# Reading a Helical Minibinder Against a Rieske Domain, One Replacement at a Time

The target is a Rieske domain-containing protein from an unclassified betaproteobacterium; the sequence shown may be one domain of it.

Target sequence: MADWRCVASAAEVLAGRINKASIGSVNLILLRVDGEVFAYADACPHEGHALSRGELEADVLICAKHFWEFEVRTGKHISRVQRPQCNLKPFAARLVGERIEVDVAGQAADEEEG

Starting binder, a 90-residue minibinder and the first template: SRRERIVKYAFQVAINLTDDEKGKEEAERLKENGGKYSLKEAAKLLERLIEEFHYSEEEKEKIREVARLLEAGDMDKAYALARQLIREYQ

The predicted pose of the binder on its target:
Amino acid sequence: MADWRCVASAAEVLAGRINKASIGSVNLILLRVDGEVFAYADACPHEGHALSRGELEADVLICAKHFWEFEVRTGKHISRVQRPQCNLKPFAARLVGERIEVDVAGQAADEEEG
Amino acid sequence: SRRERIVKYAFQVAINLTDDEKGKEEAERLKENGGKYSLKEAAKLLERLIEEFHYSEEEKEKIREVARLLEAGDMDKAYALARQLIREYQ
Repeated sequence: MADWRCVASAAEVLAGRINKASIGSVNLILLRVDGEVFAYADACPHEGHALSRGELEADVLICAKHFWEFEVRTGKHISRVQRPQCNLKPFAARLVGERIEVDVAGQAADEEEG
Repeated sequence: SRRERIVKYAFQVAINLTDDEKGKEEAERLKENGGKYSLKEAAKLLERLIEEFHYSEEEKEKIREVARLLEAGDMDKAYALARQLIREYQ
């Protein structure tokens, strides 16, 4: 069952930037590529460093700590050896009017309850 | 700055290409201080790392190429090569 929450206005989520957002205790990054919006937890799967402190180069998100790189559209870790546990975990995101909504079912509910 | 970023990437290459824990620690220290080094200074420090700590001959050659590009001031190629090596060795 989906749990769509508004996390930002569309005007706040700019292309070429790593945009921070949160809902409850869930920290997110929002990325806009070719008009589409993508959402991920604001934590690198390597050592938990905040991805919002990194860089965005076209469709590639780069963590600032060890320069791990991820495809924005898929969350895949860009490396010679692919390991699913090294990929980002996506949240479904959508643009509705002037709002960005993120589906936080199964993630935010537990953390919001505390 | 772009110079600082490229220097940090270069030291990250040195971190990734060795299993020598003391070498990793020193390269990490240099990376943390990457804003302090010119490109030429960073190139010299990379050469010292591969002389002082354990790197295979193949790994040394890759790090020497990064160092040569830094010494030449070719930031675009140094950055591209460093990113390629980081992806390959993580």

No laboratory measurements stand behind what follows: the structures and the binding outcomes alike are computational predictions.

## 1. I86L and R87N

Both replacements fell on helix 5 of the binder. Ile86 had rested against the target's Phe67. Arg87 had formed a salt bridge with the target's Glu69, touched Ile78, and shared a backbone-to-backbone hydrogen bond with Arg80.

Computed binding went down sharply, and the template stayed. The model gave no reliable placement for the mutant, so its new contacts cannot be read. Losing the positive charge opposite Glu69 may have contributed, but the two replacements cannot be separated.

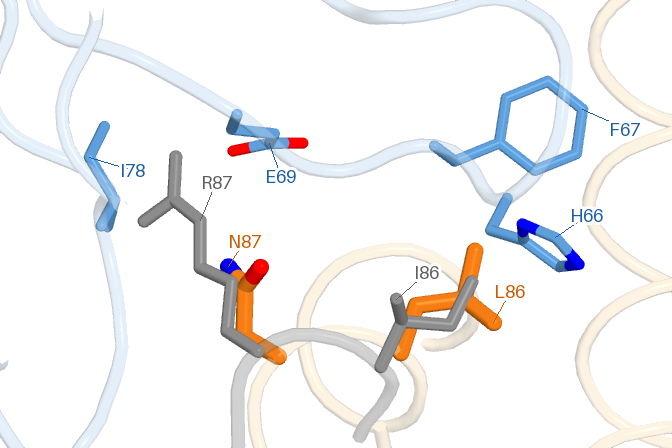
I86L and R87N, with old side chains in gray, new ones in orange, and target residues His66, Phe67, Glu69 and Ile78 in blue. Dashes in these pictures mark polar contacts in a single prediction; only those that persist from model to model count as bonds in the text.

## 2. R83P

Arg83, also on helix 5, had formed salt bridges with two target acids, Glu57 and Glu69. Proline replaced it.

Down went computed binding, by a large margin, and the template was kept. The mutant had no trustworthy predicted pose. Proline carries no charge to offer the two glutamates, and it also tends to disrupt helices; either could explain the drop.

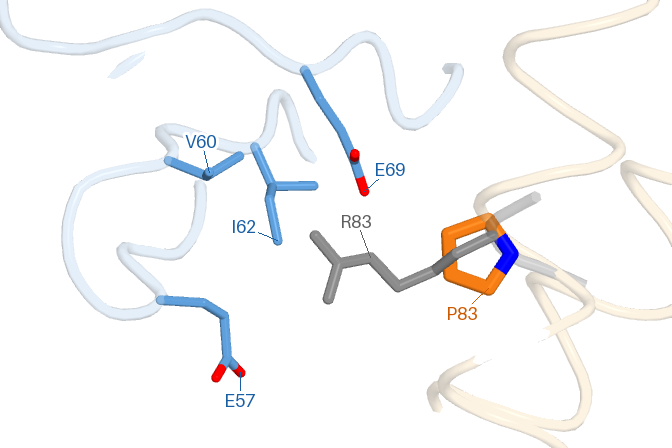
R83P beside target residues Glu57, Val60, Ile62 and Glu69.

## 3. R83F

The same arginine, with the same two salt bridges, was now exchanged for phenylalanine, which is large and aromatic but uncharged.

Again computed binding fell steeply, leaving the template unchanged. The mutant's placement was too uncertain to interpret. Bulk without charge probably could not make up for the lost pairing with Glu57 and Glu69.

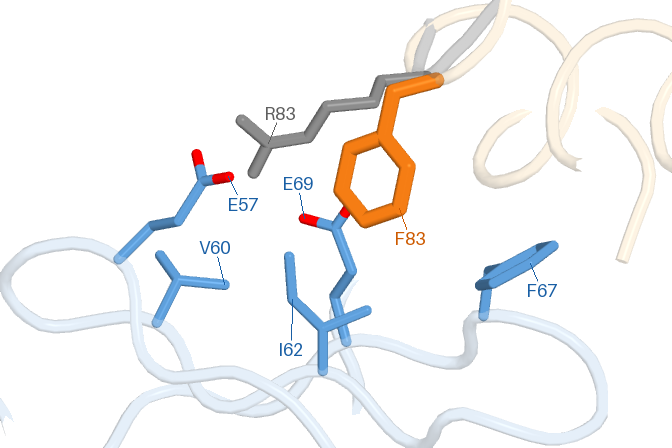
R83F laid onto the earlier design's pose, with target residues Glu57, Val60, Ile62, Phe67 and Glu69.

## 4. E88Q

Glu88 sits near the end of helix 5, where it made only slight contact with the target's Arg80. Glutamine is similar in size but neutral.

Computed binding held level, and the template was retained. In the mutant, the backbone of Gln88 formed a hydrogen bond with Arg80. Because that bond does not involve the new side chain, it says little about glutamine itself.

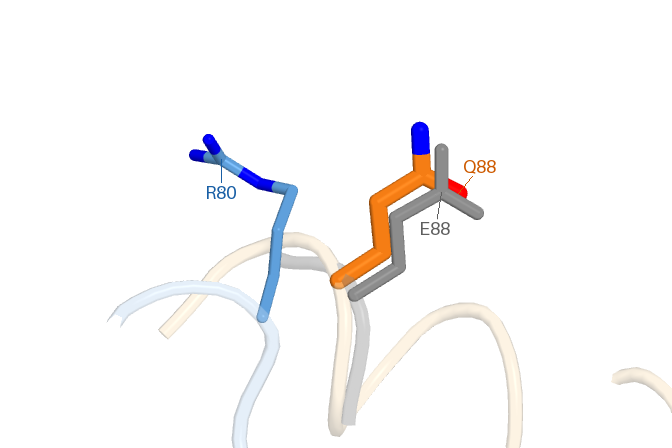
E88Q beside the target's Arg80.

## 5. K8M and R83I

Lys8, on helix 1, had lain against the target's Phe67; Arg83 had bridged Glu57 and Glu69. Both gave way to uncharged, nonpolar residues.

The result was a large drop in computed binding, so the template did not change. No dependable pose emerged. The loss of charge at position 83 is a likely contributor, though the pair leaves the effect of K8M unknown.

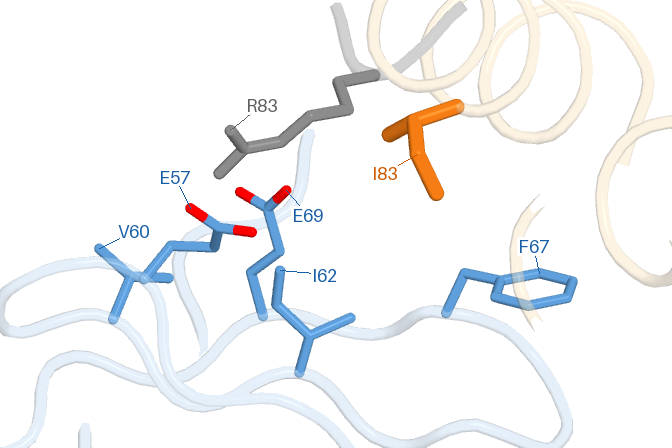
R83I beside target residues Glu57, Val60, Ile62, Phe67 and Glu69.

## 6. R87T and Q90I

Arg87 had its salt bridge with Glu69, its contact with Ile78 and its backbone bond with Arg80. Gln90, the binder's last residue, lies in the loop after helix 5; it had touched the target's Trp68, His77 and Ser79 and hydrogen-bonded to His77.

Computed binding went down sharply, and the template stood. The model could not place this mutant with confidence. Threonine is short and neutral, so it could not replace arginine's charge, but Q90I may have mattered too.

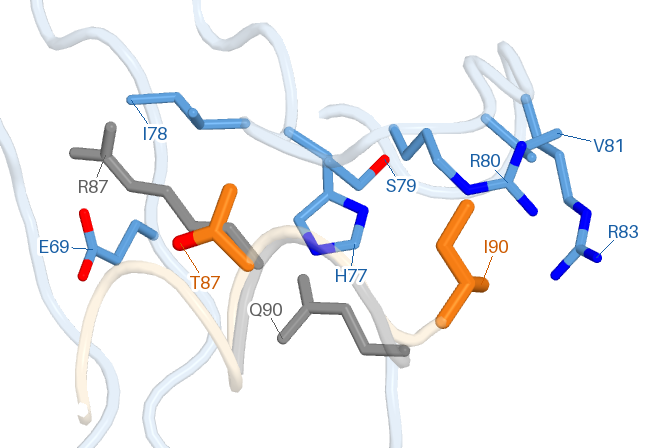
R87T and Q90I laid onto the earlier design's pose, with target residues including Glu69, His77, Ile78, Ser79 and Arg80.

## 7. Q12L and E88S

Gln12, on helix 1, had rested against the target's His66 and Phe67, while Glu88 had only brushed Arg80. Leucine and serine took their places.

Far lower computed binding followed, and the template was kept. With the pose unresolved, there were no new contacts to examine. Leucine gives up glutamine's polarity beside His66, which may have hurt, but nothing here separates the two replacements.

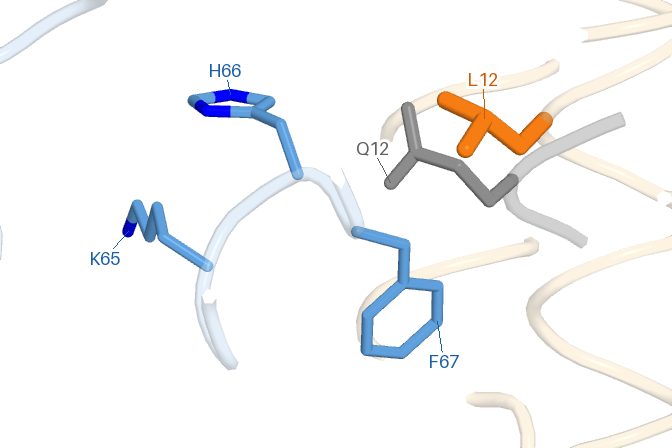
Q12L beside target residues Lys65, His66 and Phe67.

## 8. Y9H and I86Q

Tyr9 on helix 1 and Ile86 on helix 5 had both touched the target's Phe67. The mutant carried histidine and glutamine instead.

Computed binding stayed about where it was, and so did the template. Both new residues still met Phe67, and the Gln86 side chain added a hydrogen bond to the backbone of His66. Elsewhere, the binder's Arg5 gained a salt bridge with Glu55 while Arg83 lost the one with Glu57. These gains and losses may have roughly balanced.

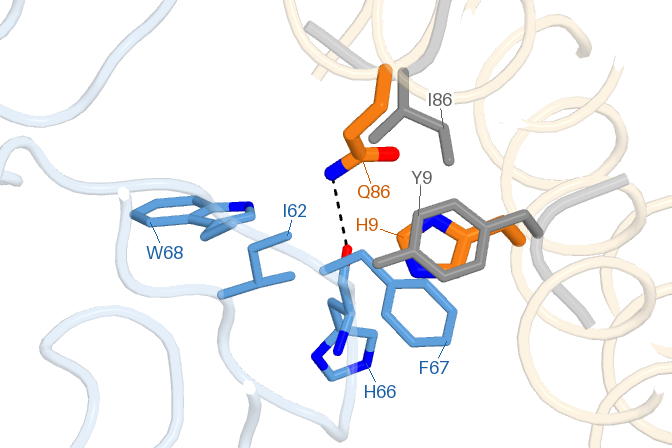
Y9H and I86Q beside target residues Ile62, His66, Phe67 and Trp68.

## 9. Q90P

Gln90 was replaced alone this time. It had touched Trp68, His77 and Ser79 and hydrogen-bonded to His77.

Computed binding went up, and this mutant became the new template. Pro90 kept its contacts with Trp68 and His77 but lost the one with Ser79 and the hydrogen bond. A compact, nonpolar ring probably suits the aromatic face of Trp68, even with fewer contacts overall.

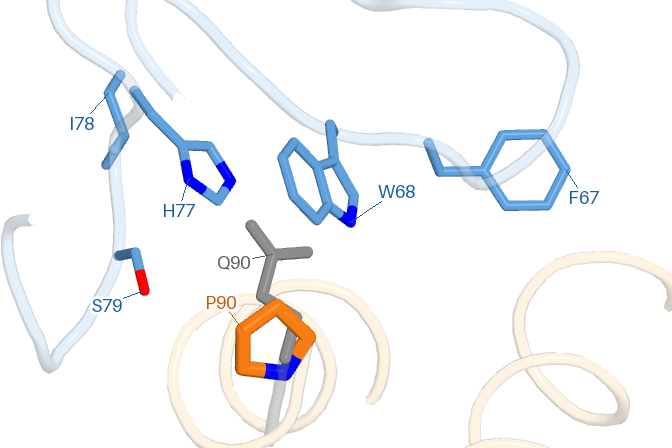
Q90P beside target residues Phe67, Trp68, His77, Ile78 and Ser79.

## 10. R5K and Y79K

Starting from the Pro90 template, two residues changed. Arg5, on helix 1, had touched Glu55 and formed a salt bridge with Glu57; Tyr79, on helix 5, had hydrogen-bonded to Glu57.

Computed binding went up again, and the double mutant became the template. Lys5 now made only faint contact with Glu55 and Phe67, whereas Lys79 formed salt bridges with both Glu55 and Glu57. Pro90 lost its contact with His77. The new positive charge at 79 is a plausible source of the gain, but the pair was not tested separately.

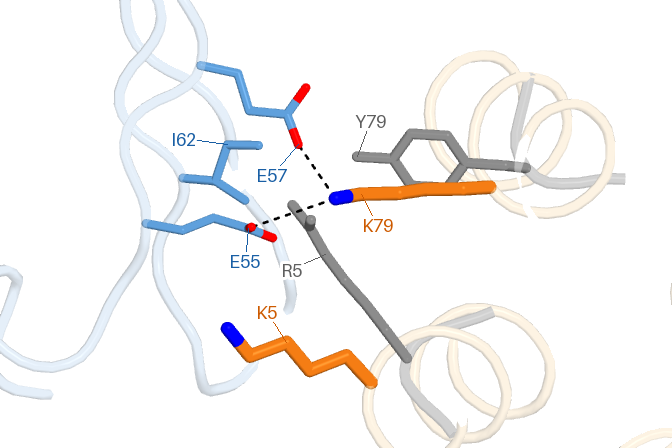
R5K and Y79K beside target residues Glu55, Glu57 and Ile62.

## 11. E88K

In the current template, the backbone of Glu88 hydrogen-bonded to the target's Arg80. Lysine reversed the side chain's charge.

Computed binding went down, plainly though not drastically, and the template remained. Lys88 lay against Arg80, putting two positive charges close together. Their repulsion is the likely cost.

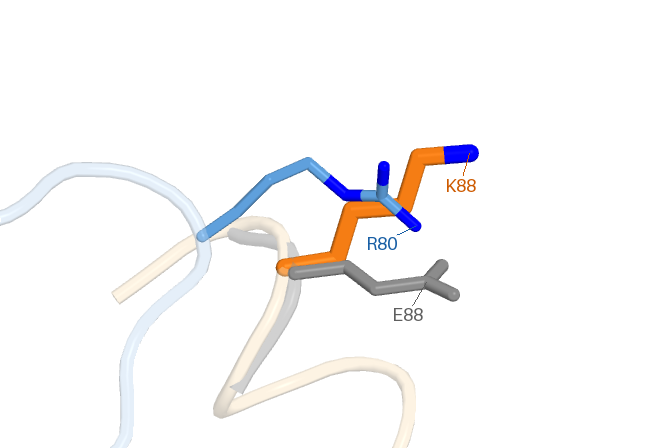
E88K beside the target's Arg80.

## 12. K79R

Lys79 had salt bridges with the target's Glu55 and Glu57. Arginine kept the positive charge on a larger side chain.

There was essentially no change in computed binding, and the template was kept. Arg79 formed the same two salt bridges, which suggests that charge matters more here than the choice between these two basic residues.

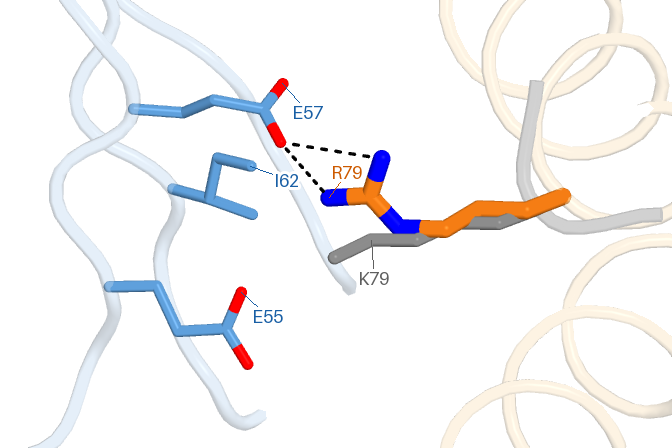
K79R beside target residues Glu55, Glu57 and Ile62.

## 13. I86M and R87Q

Ile86 had rested against Phe67. Arg87 still had its salt bridge with Glu69, its contact with Ile78 and its backbone bond with Arg80.

Computed binding fell a long way, and the template held. Yet Met86 still touched Phe67, and Gln87 kept the Ile78 contact and the backbone bond, with a hydrogen bond to Glu69 in place of the salt bridge. Pro90 lost Trp68. A neutral partner for Glu69 is probably weaker than a charged one, though the two replacements remain entangled.

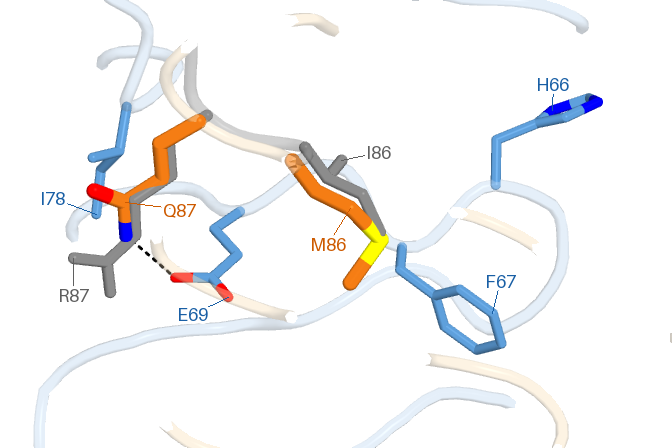
I86M and R87Q beside target residues His66, Phe67, Glu69 and Ile78.

## 14. P90G

Pro90 had rested on the target's Trp68. Glycine removed its side chain altogether.

Computed binding went down to a moderate degree, so the template stayed. Gly90 scarcely met Trp68, consistent with the loss of proline's nonpolar surface.

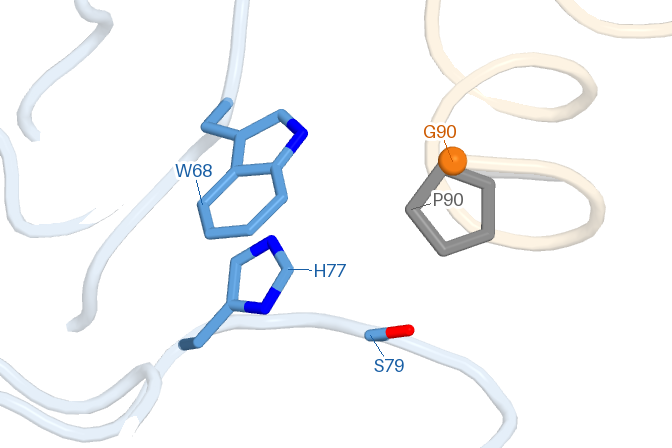
P90G beside target residues Trp68, His77 and Ser79.

## 15. R83M

Arg83 had salt bridges with Glu57 and Glu69. Methionine is long and flexible but neutral.

The drop in computed binding was large, and the template was unchanged. Met83 touched Phe67 and Glu69, and Pro90 regained His77, but Lys79 lost its salt bridge with Glu55. Nonpolar contact seems a poor substitute for charge between these acids.

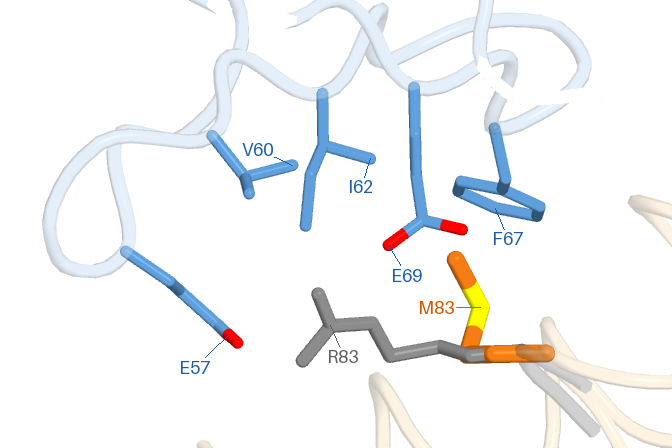
R83M beside target residues Glu57, Val60, Ile62, Phe67 and Glu69.

## 16. K31Y and R87P

The side chain of Lys31, on helix 2, had hydrogen-bonded to the backbone of the target's Lys65. Arg87 had its usual contacts with Glu69, Ile78 and Arg80.

Computed binding sank far below the template, which was retained. The predicted pose was not reliable. Proline removes the charge facing Glu69 and cannot donate a backbone hydrogen bond, but K31Y may also have contributed.

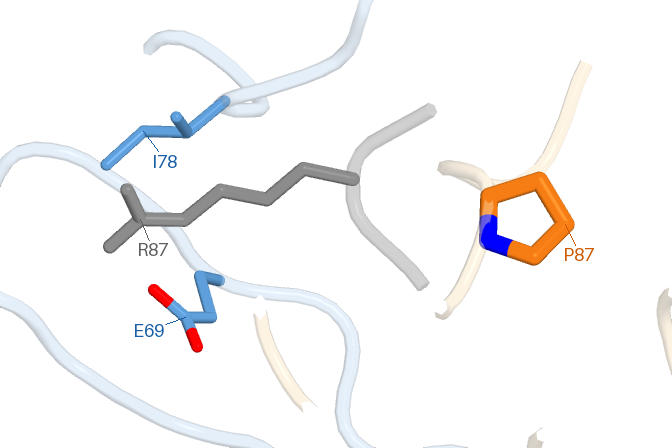
R87P laid onto the earlier design's pose, with target residues Glu69 and Ile78.

## 17. I86V

Ile86 had rested against Phe67. Valine is also nonpolar and branched, only slightly smaller.

Even so, computed binding went down sharply, and the template stayed. Val86 still touched Phe67, and Pro90 gained His77. Valine's smaller size may leave Phe67 less well covered, but the listed contacts do not explain so large a fall.

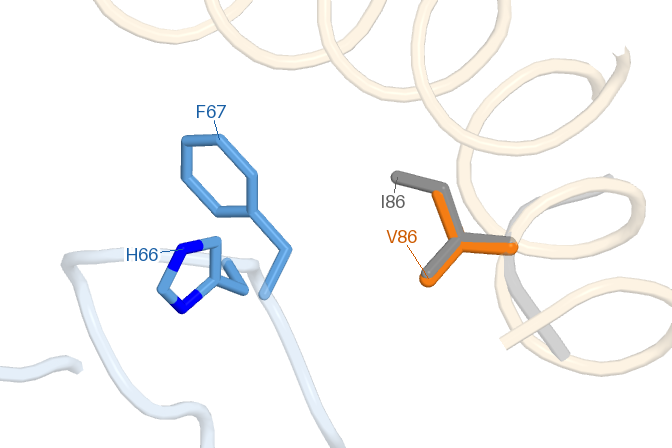
I86V beside target residues His66 and Phe67.

## 18. E88M

Glu88 had its backbone hydrogen bond to Arg80. Methionine swapped the acidic side chain for a neutral, nonpolar one.

Computed binding was nearly unchanged, and the template was kept. Met88 preserved the backbone bond and also lay against Arg80. Without a positive charge, it avoided the repulsion expected for lysine.

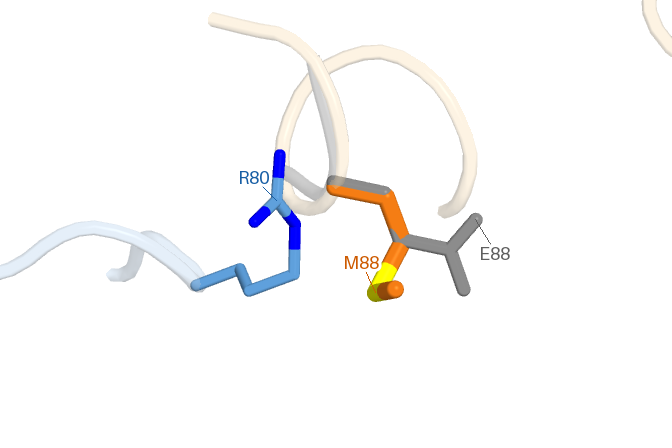
E88M beside the target's Arg80.

## 19. K79N and P90Q

Lys79 had bridged Glu55 and Glu57, and Pro90 had rested on Trp68. Asparagine and glutamine replaced them.

Computed binding dropped heavily, and the template stood. Asn79 made no lasting contact with the target, while Gln90 touched Trp68 and His77 and hydrogen-bonded to His77. Losing the charge at 79 probably outweighed those added contacts, though the pair was tested only together.

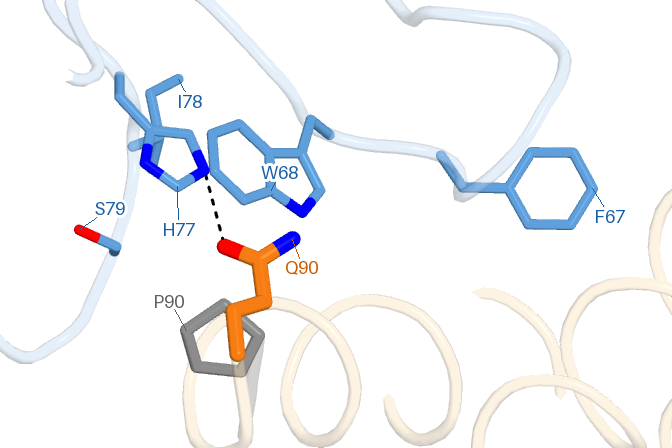
K79N and P90Q, showing P90Q beside target residues Phe67, Trp68, His77, Ile78 and Ser79.

## The best design

The template from mutant 10 was the best overall. It carried R5K, Y79K and Q90P, and its computed binding was far above the starting design's.

Final binder: SRREKIVKYAFQVAINLTDDEKGKEEAERLKENGGKYSLKEAAKLLERLIEEFHYSEEEKEKIREVARLLEAGDMDKAKALARQLIREYP

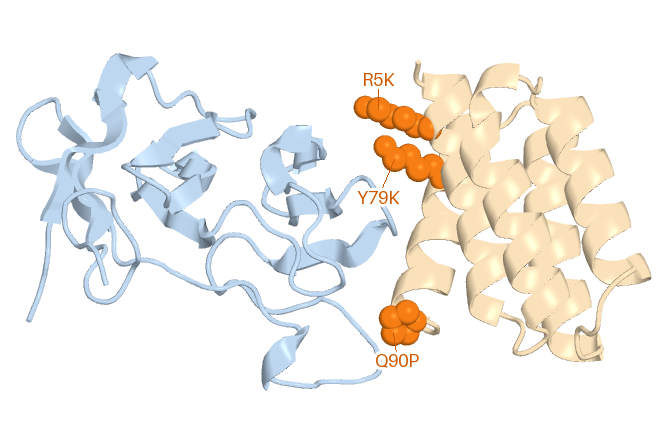
The whole final complex, with the target in pale blue, the binder in pale orange, and the side chains that differ from the start as orange spheres.

## What this target wants from a binder

The predictions favor positive charge on helix 5, facing the target's Glu55, Glu57 and Glu69. Position 83 gives the clearest case: proline, phenylalanine and methionine each failed badly alone. At 79, lysine and arginine performed alike. Arginine looks valuable at 87, but every replacement there came with another.

Around the target's Phe67, the predictions favor keeping Ile86. Valine did poorly alone, yet glutamine was tolerated alongside Y9H, so a nonpolar residue is not a strict rule. Lys8, Tyr9 and Gln12 also meet Phe67, and Lys31 reaches the backbone of Lys65; their individual worth remains untested.

At position 90, a compact nonpolar proline against Trp68 is favored over glutamine or glycine. At 88, near Arg80, glutamate, glutamine and methionine were about equal, while lysine is best avoided. Above all, the predictions advise against giving up positive charge beside the glutamates, or placing it beside Arg80.